# Substitutions in a nanobody against a winged helix-turn-helix protein

The binder covers a patch made of the end of one helix, the loop that follows it and the exposed face of the next helix. This surface belongs to a winged helix-turn-helix domain-containing protein from a Thermoproteota archaeon.

Target sequence: MYRSKLQICIEILCALASNGAMNLMWLRTTVELEKTHLIQHLKLLTNHNLVEKQNLGSNNGVYVVTKRGLTVLKVVSPIIKEAHKIQLRDFKAISGVLTVAGY

Starting nanobody: EVQLVESGGGLVQAGGSLRLSCAASGRTSSIRITGWFRQAPGKERTFVARIKSSDGSTYYADSVKGRFTISRDNAKNTVYLQMNSLKPEDTAIYYCAAYALLGPLQSSEYWGQGTQVTVSS

Folding the sequences together gives this model.
Amino acid sequence: MYRSKLQICIEILCALASNGAMNLMWLRTTVELEKTHLIQHLKLLTNHNLVEKQNLGSNNGVYVVTKRGLTVLKVVSPIIKEAHKIQLRDFKAISGVLTVAGY
Amino acid sequence: EVQLVESGGGLVQAGGSLRLSCAASGRTSSIRITGWFRQAPGKERTFVARIKSSDGSTYYADSVKGRFTISRDNAKNTVYLQMNSLKPEDTAIYYCAAYALLGPLQSSEYWGQGTQVTVSS
């Protein structure tokens, strides 16, 4: 299955916004990525402060969307939906993901 | 708190079928995702399939895609794994697991006790 980097990042942000904090195992199954690819995208998102990794006691860490990440979802959604209306093929899938997540 | 109970495992001939059940009880409305994992002897537990509570969407590991089907009966709070065209490499203990959101940063995962599936050649 082939998805752009933008689509994958939006899917991760939407999954965390909709489901709350998630560990890597559940996030991987939710966004349907192999472990290596998911870690690469999470590193990008954490480096830009759109996602934060939190350690909860002795358990493995969880990932949470930041306030900045939520703002990005809010700002990007109308742009993606307008691009979809003018039939830019790549944005149809992303518009659907944003709509399901409530953006 | 959520409790998960698996059933339906057993011994089956290669090419055969089995249907696993995962009955959930307790705070089942908090469950966001239910899935199946399996662990072969001497190996780590690996993902098999999951189904989302929100929209019923499914996702499968490549090794089982086309052969296994995950489904949900909301009335019974039960998730099923239909396993067709079974192969000896499908032999494992199969675990039901659920991801639940109890509060804003309060998530929990719950695991069943496991059910043995053995596929003979």

All structures and binding outcomes here are computed, and none has been measured. Residues are numbered sequentially along each chain, without an antibody numbering scheme. Each variant is compared with the parent, the best design up to that point.

## L101N

What happens when asparagine replaces leucine in CDR3?

Result: Predicted affinity is essentially unchanged, and the parent stays. L101 rests against target N19 and G20, whereas asparagine keeps only N19. The leucine therefore seems to contribute little.

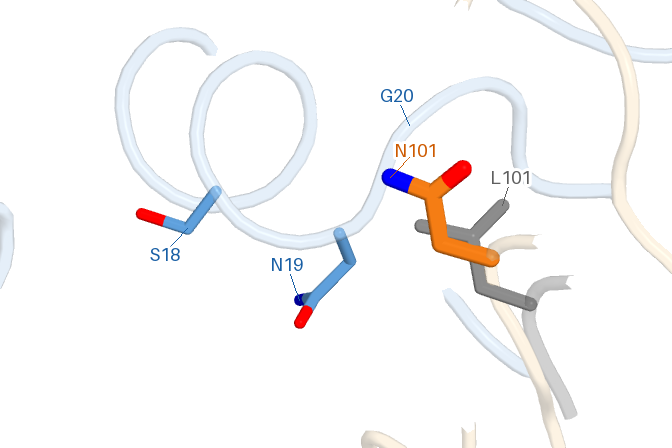
L101N near target S18, N19 and G20, with the old side chain gray, the new one orange and target residues blue. Only one of the repeated predictions is pictured each time, with dashes for its possible hydrogen bonds; the discussion ignores those that don't recur across predictions.

## L101R

How does arginine fare at the same position?

Result: L101R is a better predicted binder and becomes the parent. Arginine keeps the leucine's contacts, adds target S18 and hydrogen-bonds to the backbone of target A17 and S18. Helix ends expose carbonyl oxygens, which plausibly suit a long, positively charged donor.

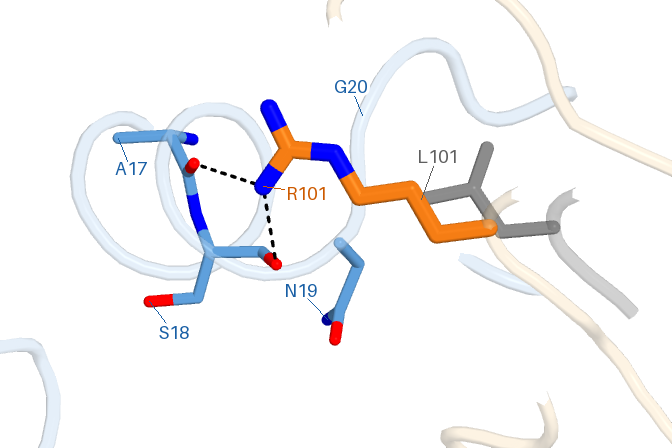
L101R beside target A17, S18, N19 and G20.

## Y99G

What follows from removing this CDR3 side chain?

Result: The predicted loss is large, so Y99 stays. The tyrosine lies against target N19, M22 and W26 and hydrogen-bonds to the backbone of target A21. With glycine, the binder cannot be placed reliably, perhaps because it leaves a gap and loosens the loop.

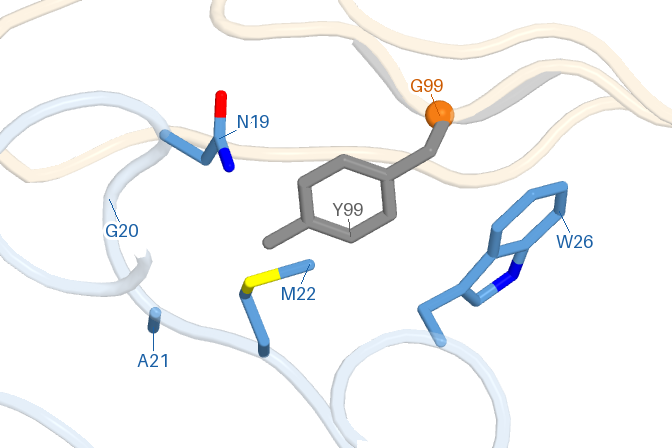
Y99G laid onto the parent's pose, with target N19, A21, M22 and W26.

## K52M + Y99V

What do methionine in CDR2 and valine in CDR3 do together?

Result: Predicted affinity increases, and both carry forward. M52 still touches target T30 but lacks the lysine's backbone hydrogen bond. Of the tyrosine's partners, V99 retains only target W26.

Elsewhere, binder L105 gains a backbone-to-backbone hydrogen bond with target A21, and binder S107 meets target G20 as R101 leaves it. A resettled CDR3 may explain the gain, though neither substitution can be credited alone.

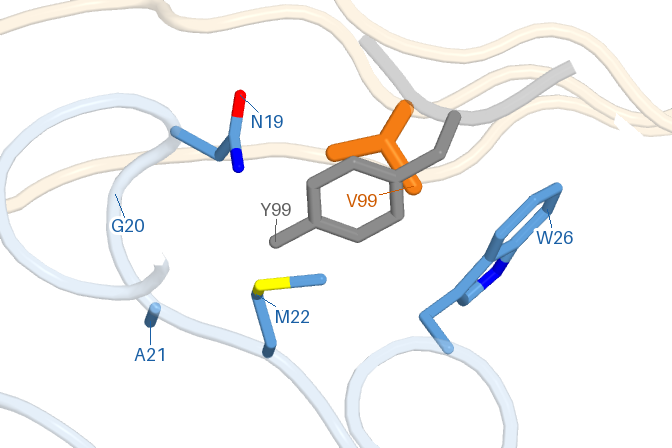
Y99V with target N19, A21, M22 and W26.

## R32H + R50A

What if arginines in CDR1 and CDR2 become histidine and alanine?

Result: The pair is computed to be strongly unfavorable and is dropped, with no dependable pose. In the parent, binder R32 touches target N19. Binder R50 lies against target T29, hydrogen-bonds to the backbone of T29 and T30, and forms a salt bridge with target E32. Alanine cannot supply those bonds, although either substitution could contribute to the loss.

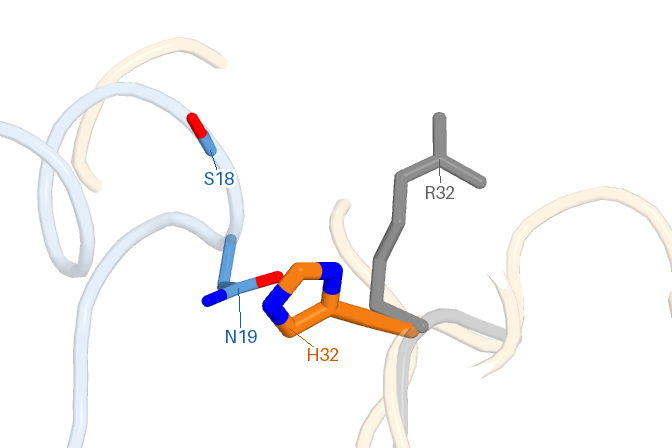
R32H laid onto the parent's pose, near target S18 and N19.

## R32T + R50T

How does threonine do at both positions?

Result: This is a much poorer predicted binder, and both arginines remain. The pose is again uncertain. Threonine can hydrogen-bond, but it is uncharged and probably too short to replace R50 at target T29, T30 and E32. The two effects cannot be separated.

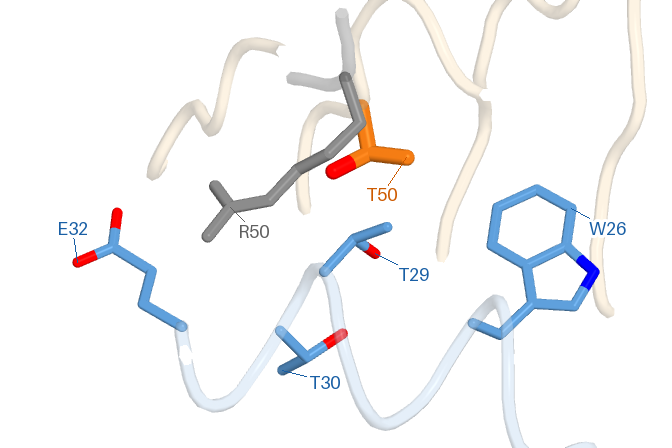
R50T with target W26, T29, T30 and E32.

## G35L + R101P

What comes of leucine in CDR1 with proline in CDR3?

Result: Predicted affinity decreases sharply, and the parent is kept. The binder adopts a different pose. G35 originally grazes target W26, while L35 only brushes target G20 and A21. Proline loses the arginine's bonds to target A17 and S18 and makes slight contact with target L56. Added bulk, lost hydrogen bonding or both could be responsible.

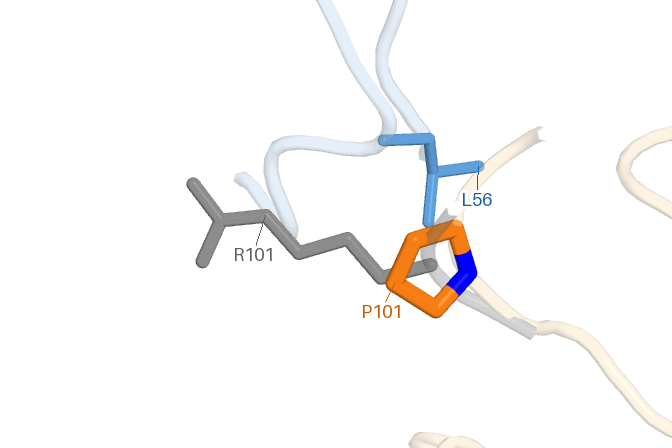
R101P near target L56, with the old binder laid onto the new pose.

## R50K

What happens when one positive side chain replaces another in CDR2?

Result: R50K brings a large predicted loss and is set aside. No convincing complex emerges. Lysine keeps the charge but lacks arginine's broad, flat guanidinium group, which can engage the target's T29 and T30 backbone and E32 together. This single substitution suggests that R50 is needed for more than charge.

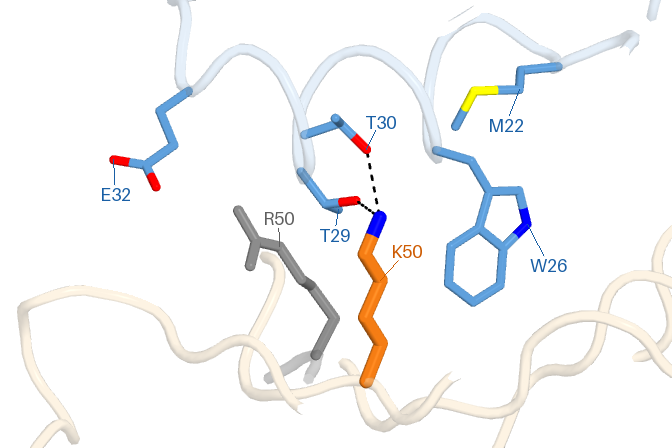
R50K with target W26, T29, T30 and E32.

## G35D

How does aspartate fare in place of this CDR1 glycine?

Result: It is computed to be highly unfavorable, so glycine stays. G35 sits at the edge of contact with target W26, and the variant has no trustworthy pose. A carboxylate here may be crowded and partly buried beside the tryptophan ring.

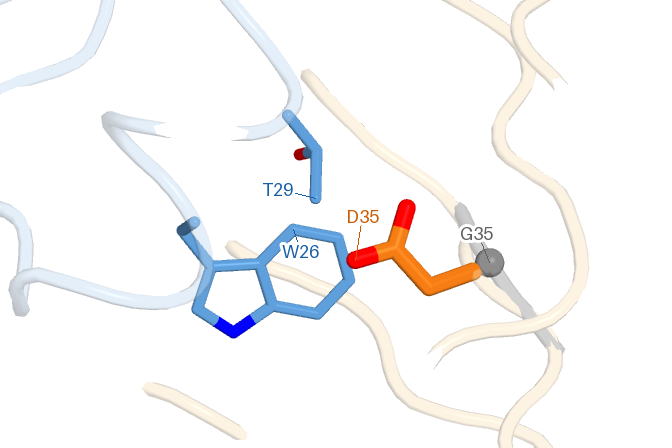
G35D laid onto the parent's pose, near target W26 and T29.

## T58I + Y59I

What do adjacent isoleucines do in CDR2?

Result: Predicted affinity decreases greatly, and neither is kept. Binder T58 only skims target E32, while Y59 covers target T29 and E32. The variant's placement is uncertain. Losing the broad aromatic ring is a plausible cause, but T58I may share responsibility.

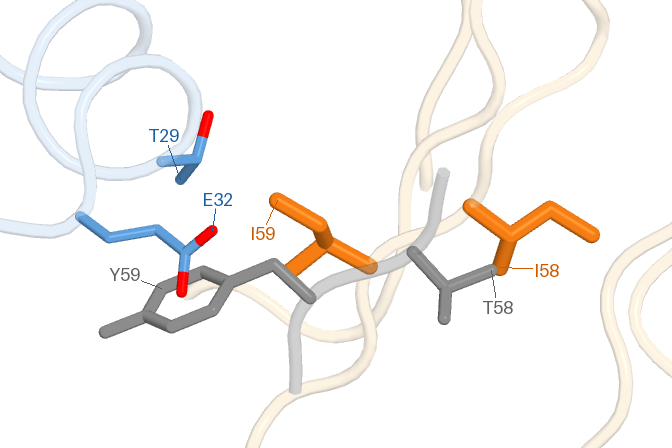
T58I + Y59I beside target T29 and E32.

## A97V + L105I

What is the effect of two conservative substitutions in CDR3?

Result: The variant is a far poorer predicted binder, and the parent stands. V97 still meets target W26, and I105 retains both the contact with target V64 and the backbone bond to target A21. Small shifts occur elsewhere: binder R50 reaches target W26, binder D55 reaches target V100, R101 trades target S18 for G20, and S107 leaves G20. These contacts do not explain so large a loss.

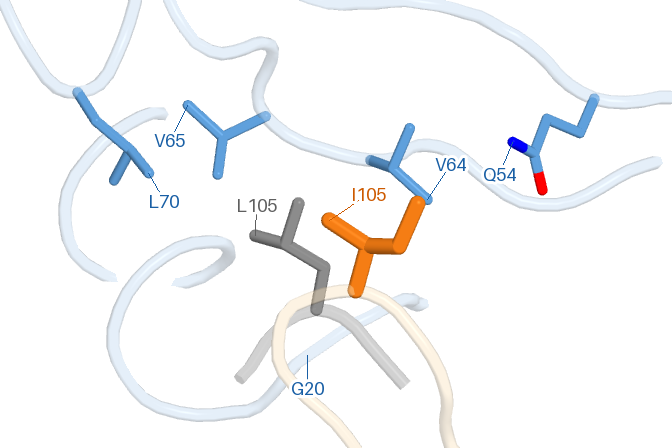
L105I with target G20, V64 and V65.

## I33V

What if this CDR1 side chain is one carbon smaller?

Result: There is a predicted loss, so I33 is retained. Isoleucine spans target N19 and W26, whereas valine reaches only W26. The extra carbon probably helps fill the space between them.

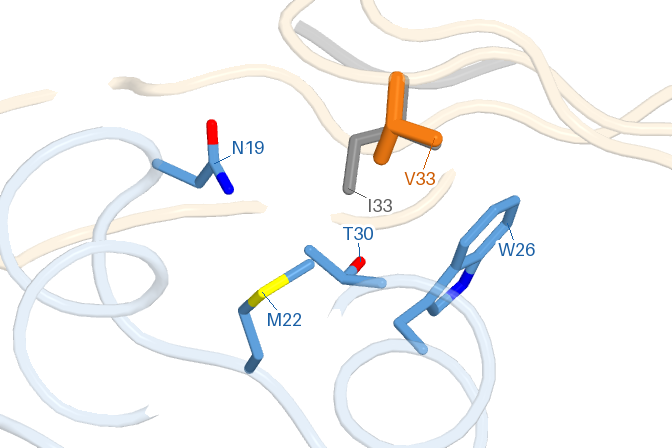
I33V among target N19, M22, W26 and T30.

## S107G + E109L

How do glycine and leucine fare late in CDR3?

Result: The predicted loss is severe, and the parent remains. Binder S107 touches target G20 and hydrogen-bonds to the A21 backbone, while E109 hydrogen-bonds to target N23 and W26. Neither replacement has a polar side chain, which may be why no reliable pose is found. Their separate effects are unknown.

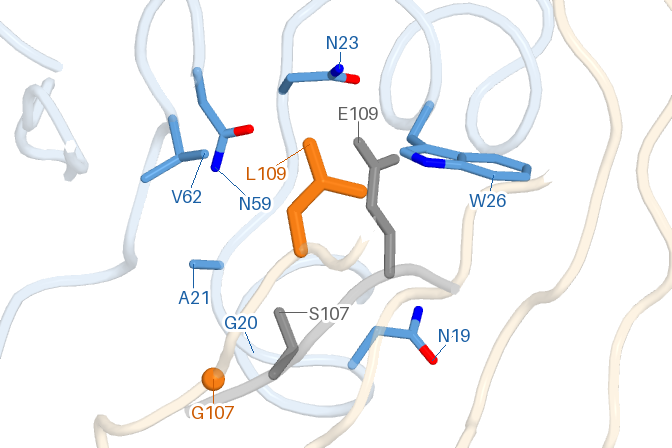
S107G + E109L with target G20, A21, N23 and W26.

## V99H + P104D

What do histidine and aspartate do together in CDR3?

Result: The pair is computed to be favorable and becomes the parent. H99 keeps valine's contact with target W26, adds target M22 and hydrogen-bonds to the backbone of target N19. P104 grazes target A17, while D104 has no lasting contact. Binder R32 also gains a bond to the target S18 backbone, and S107 leaves target G20.

Histidine's polar ring offers a plausible explanation, but aspartate could help indirectly by changing the loop's shape.

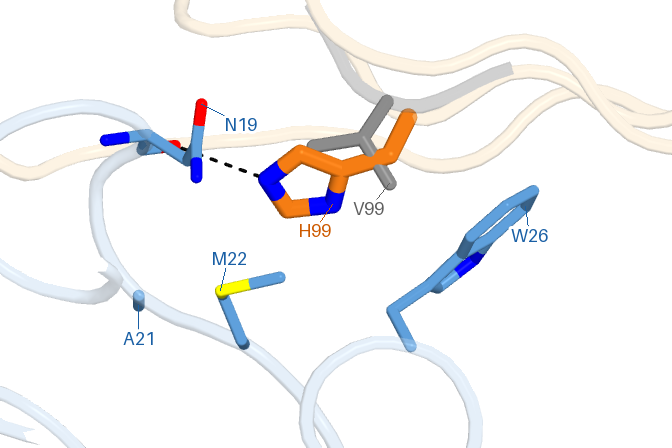
V99H with target N19, A21, M22 and W26.

## R101Q

What happens with glutamine at this CDR3 position?

Result: Predicted affinity decreases, and arginine stays. Glutamine touches target N19 and G20 but loses the backbone bonds to target A17 and S18. Binder R32 loses its bond to S18 too. As with asparagine, a shorter, neutral amide seems unable to do the arginine's job.

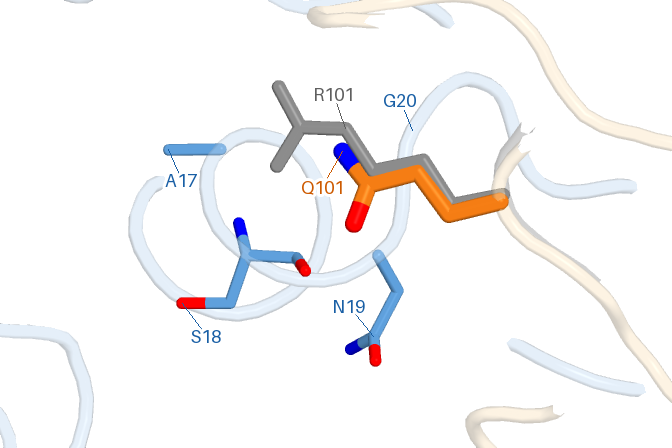
R101Q beside target A17, S18, N19 and G20.

## A98S + S107I

What follows from adding one hydroxyl to CDR3 and removing another?

Result: This is a much poorer predicted binder and is not adopted. S98, like alanine, only brushes target W26. I107 rests on target G20 and A21 without serine's hydrogen bond. Binder H99 gains a bond to the A21 backbone, but L105 loses its own, along with its contact with target V64. Isoleucine may displace the loop, though A98S cannot be ruled out.

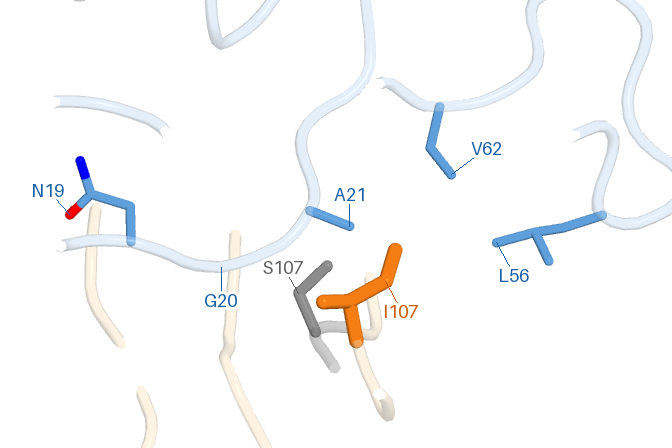
S107I with target N19, G20 and A21.

## The resulting design

The best design is the parent established by V99H + P104D. Relative to the start it carries K52M, Y99H, L101R and P104D. It is a far better predicted binder, with a confidently modelled interface.

Final nanobody: EVQLVESGGGLVQAGGSLRLSCAASGRTSSIRITGWFRQAPGKERTFVARIMSSDGSTYYADSVKGRFTISRDNAKNTVYLQMNSLKPEDTAIYYCAAHARLGDLQSSEYWGQGTQVTVSS

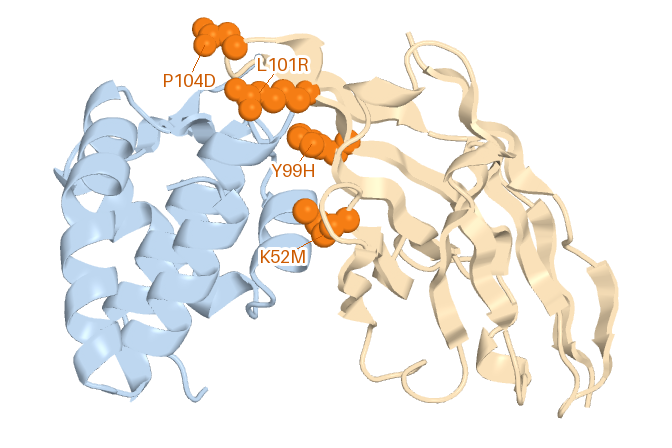
The final complex, with the target pale blue, the binder pale orange and side chains that differ from the start as orange spheres.

## What this target wants from a binder

The predictions favor close packing around target W26, supplied by binder I33, F37, A97 and H99. Position 99 appears to need a side chain against that ring, and the best design uses histidine, which also bonds to the target backbone. Framework residues F37 and W111 cover target M25, and F47 covers T29, though none was varied.

On either side, the predictions favor arginine. Binder R50 engages target T29, T30 and E32, with Y59 and M52 alongside, and R101 binds the backbone of target A17 and S18. Along the target loop, binder L105 and S107 hydrogen-bond to A21, and E109 to N23 and nearby W26. The evidence for keeping Y59, L105, S107 and E109 comes only from paired substitutions.

The predictions argue against lysine at binder position 50, glycine at 99, aspartate at 35, valine at 33 and a shorter neutral side chain at 101. Even conservative changes, such as A97V + L105I, can carry a large predicted cost.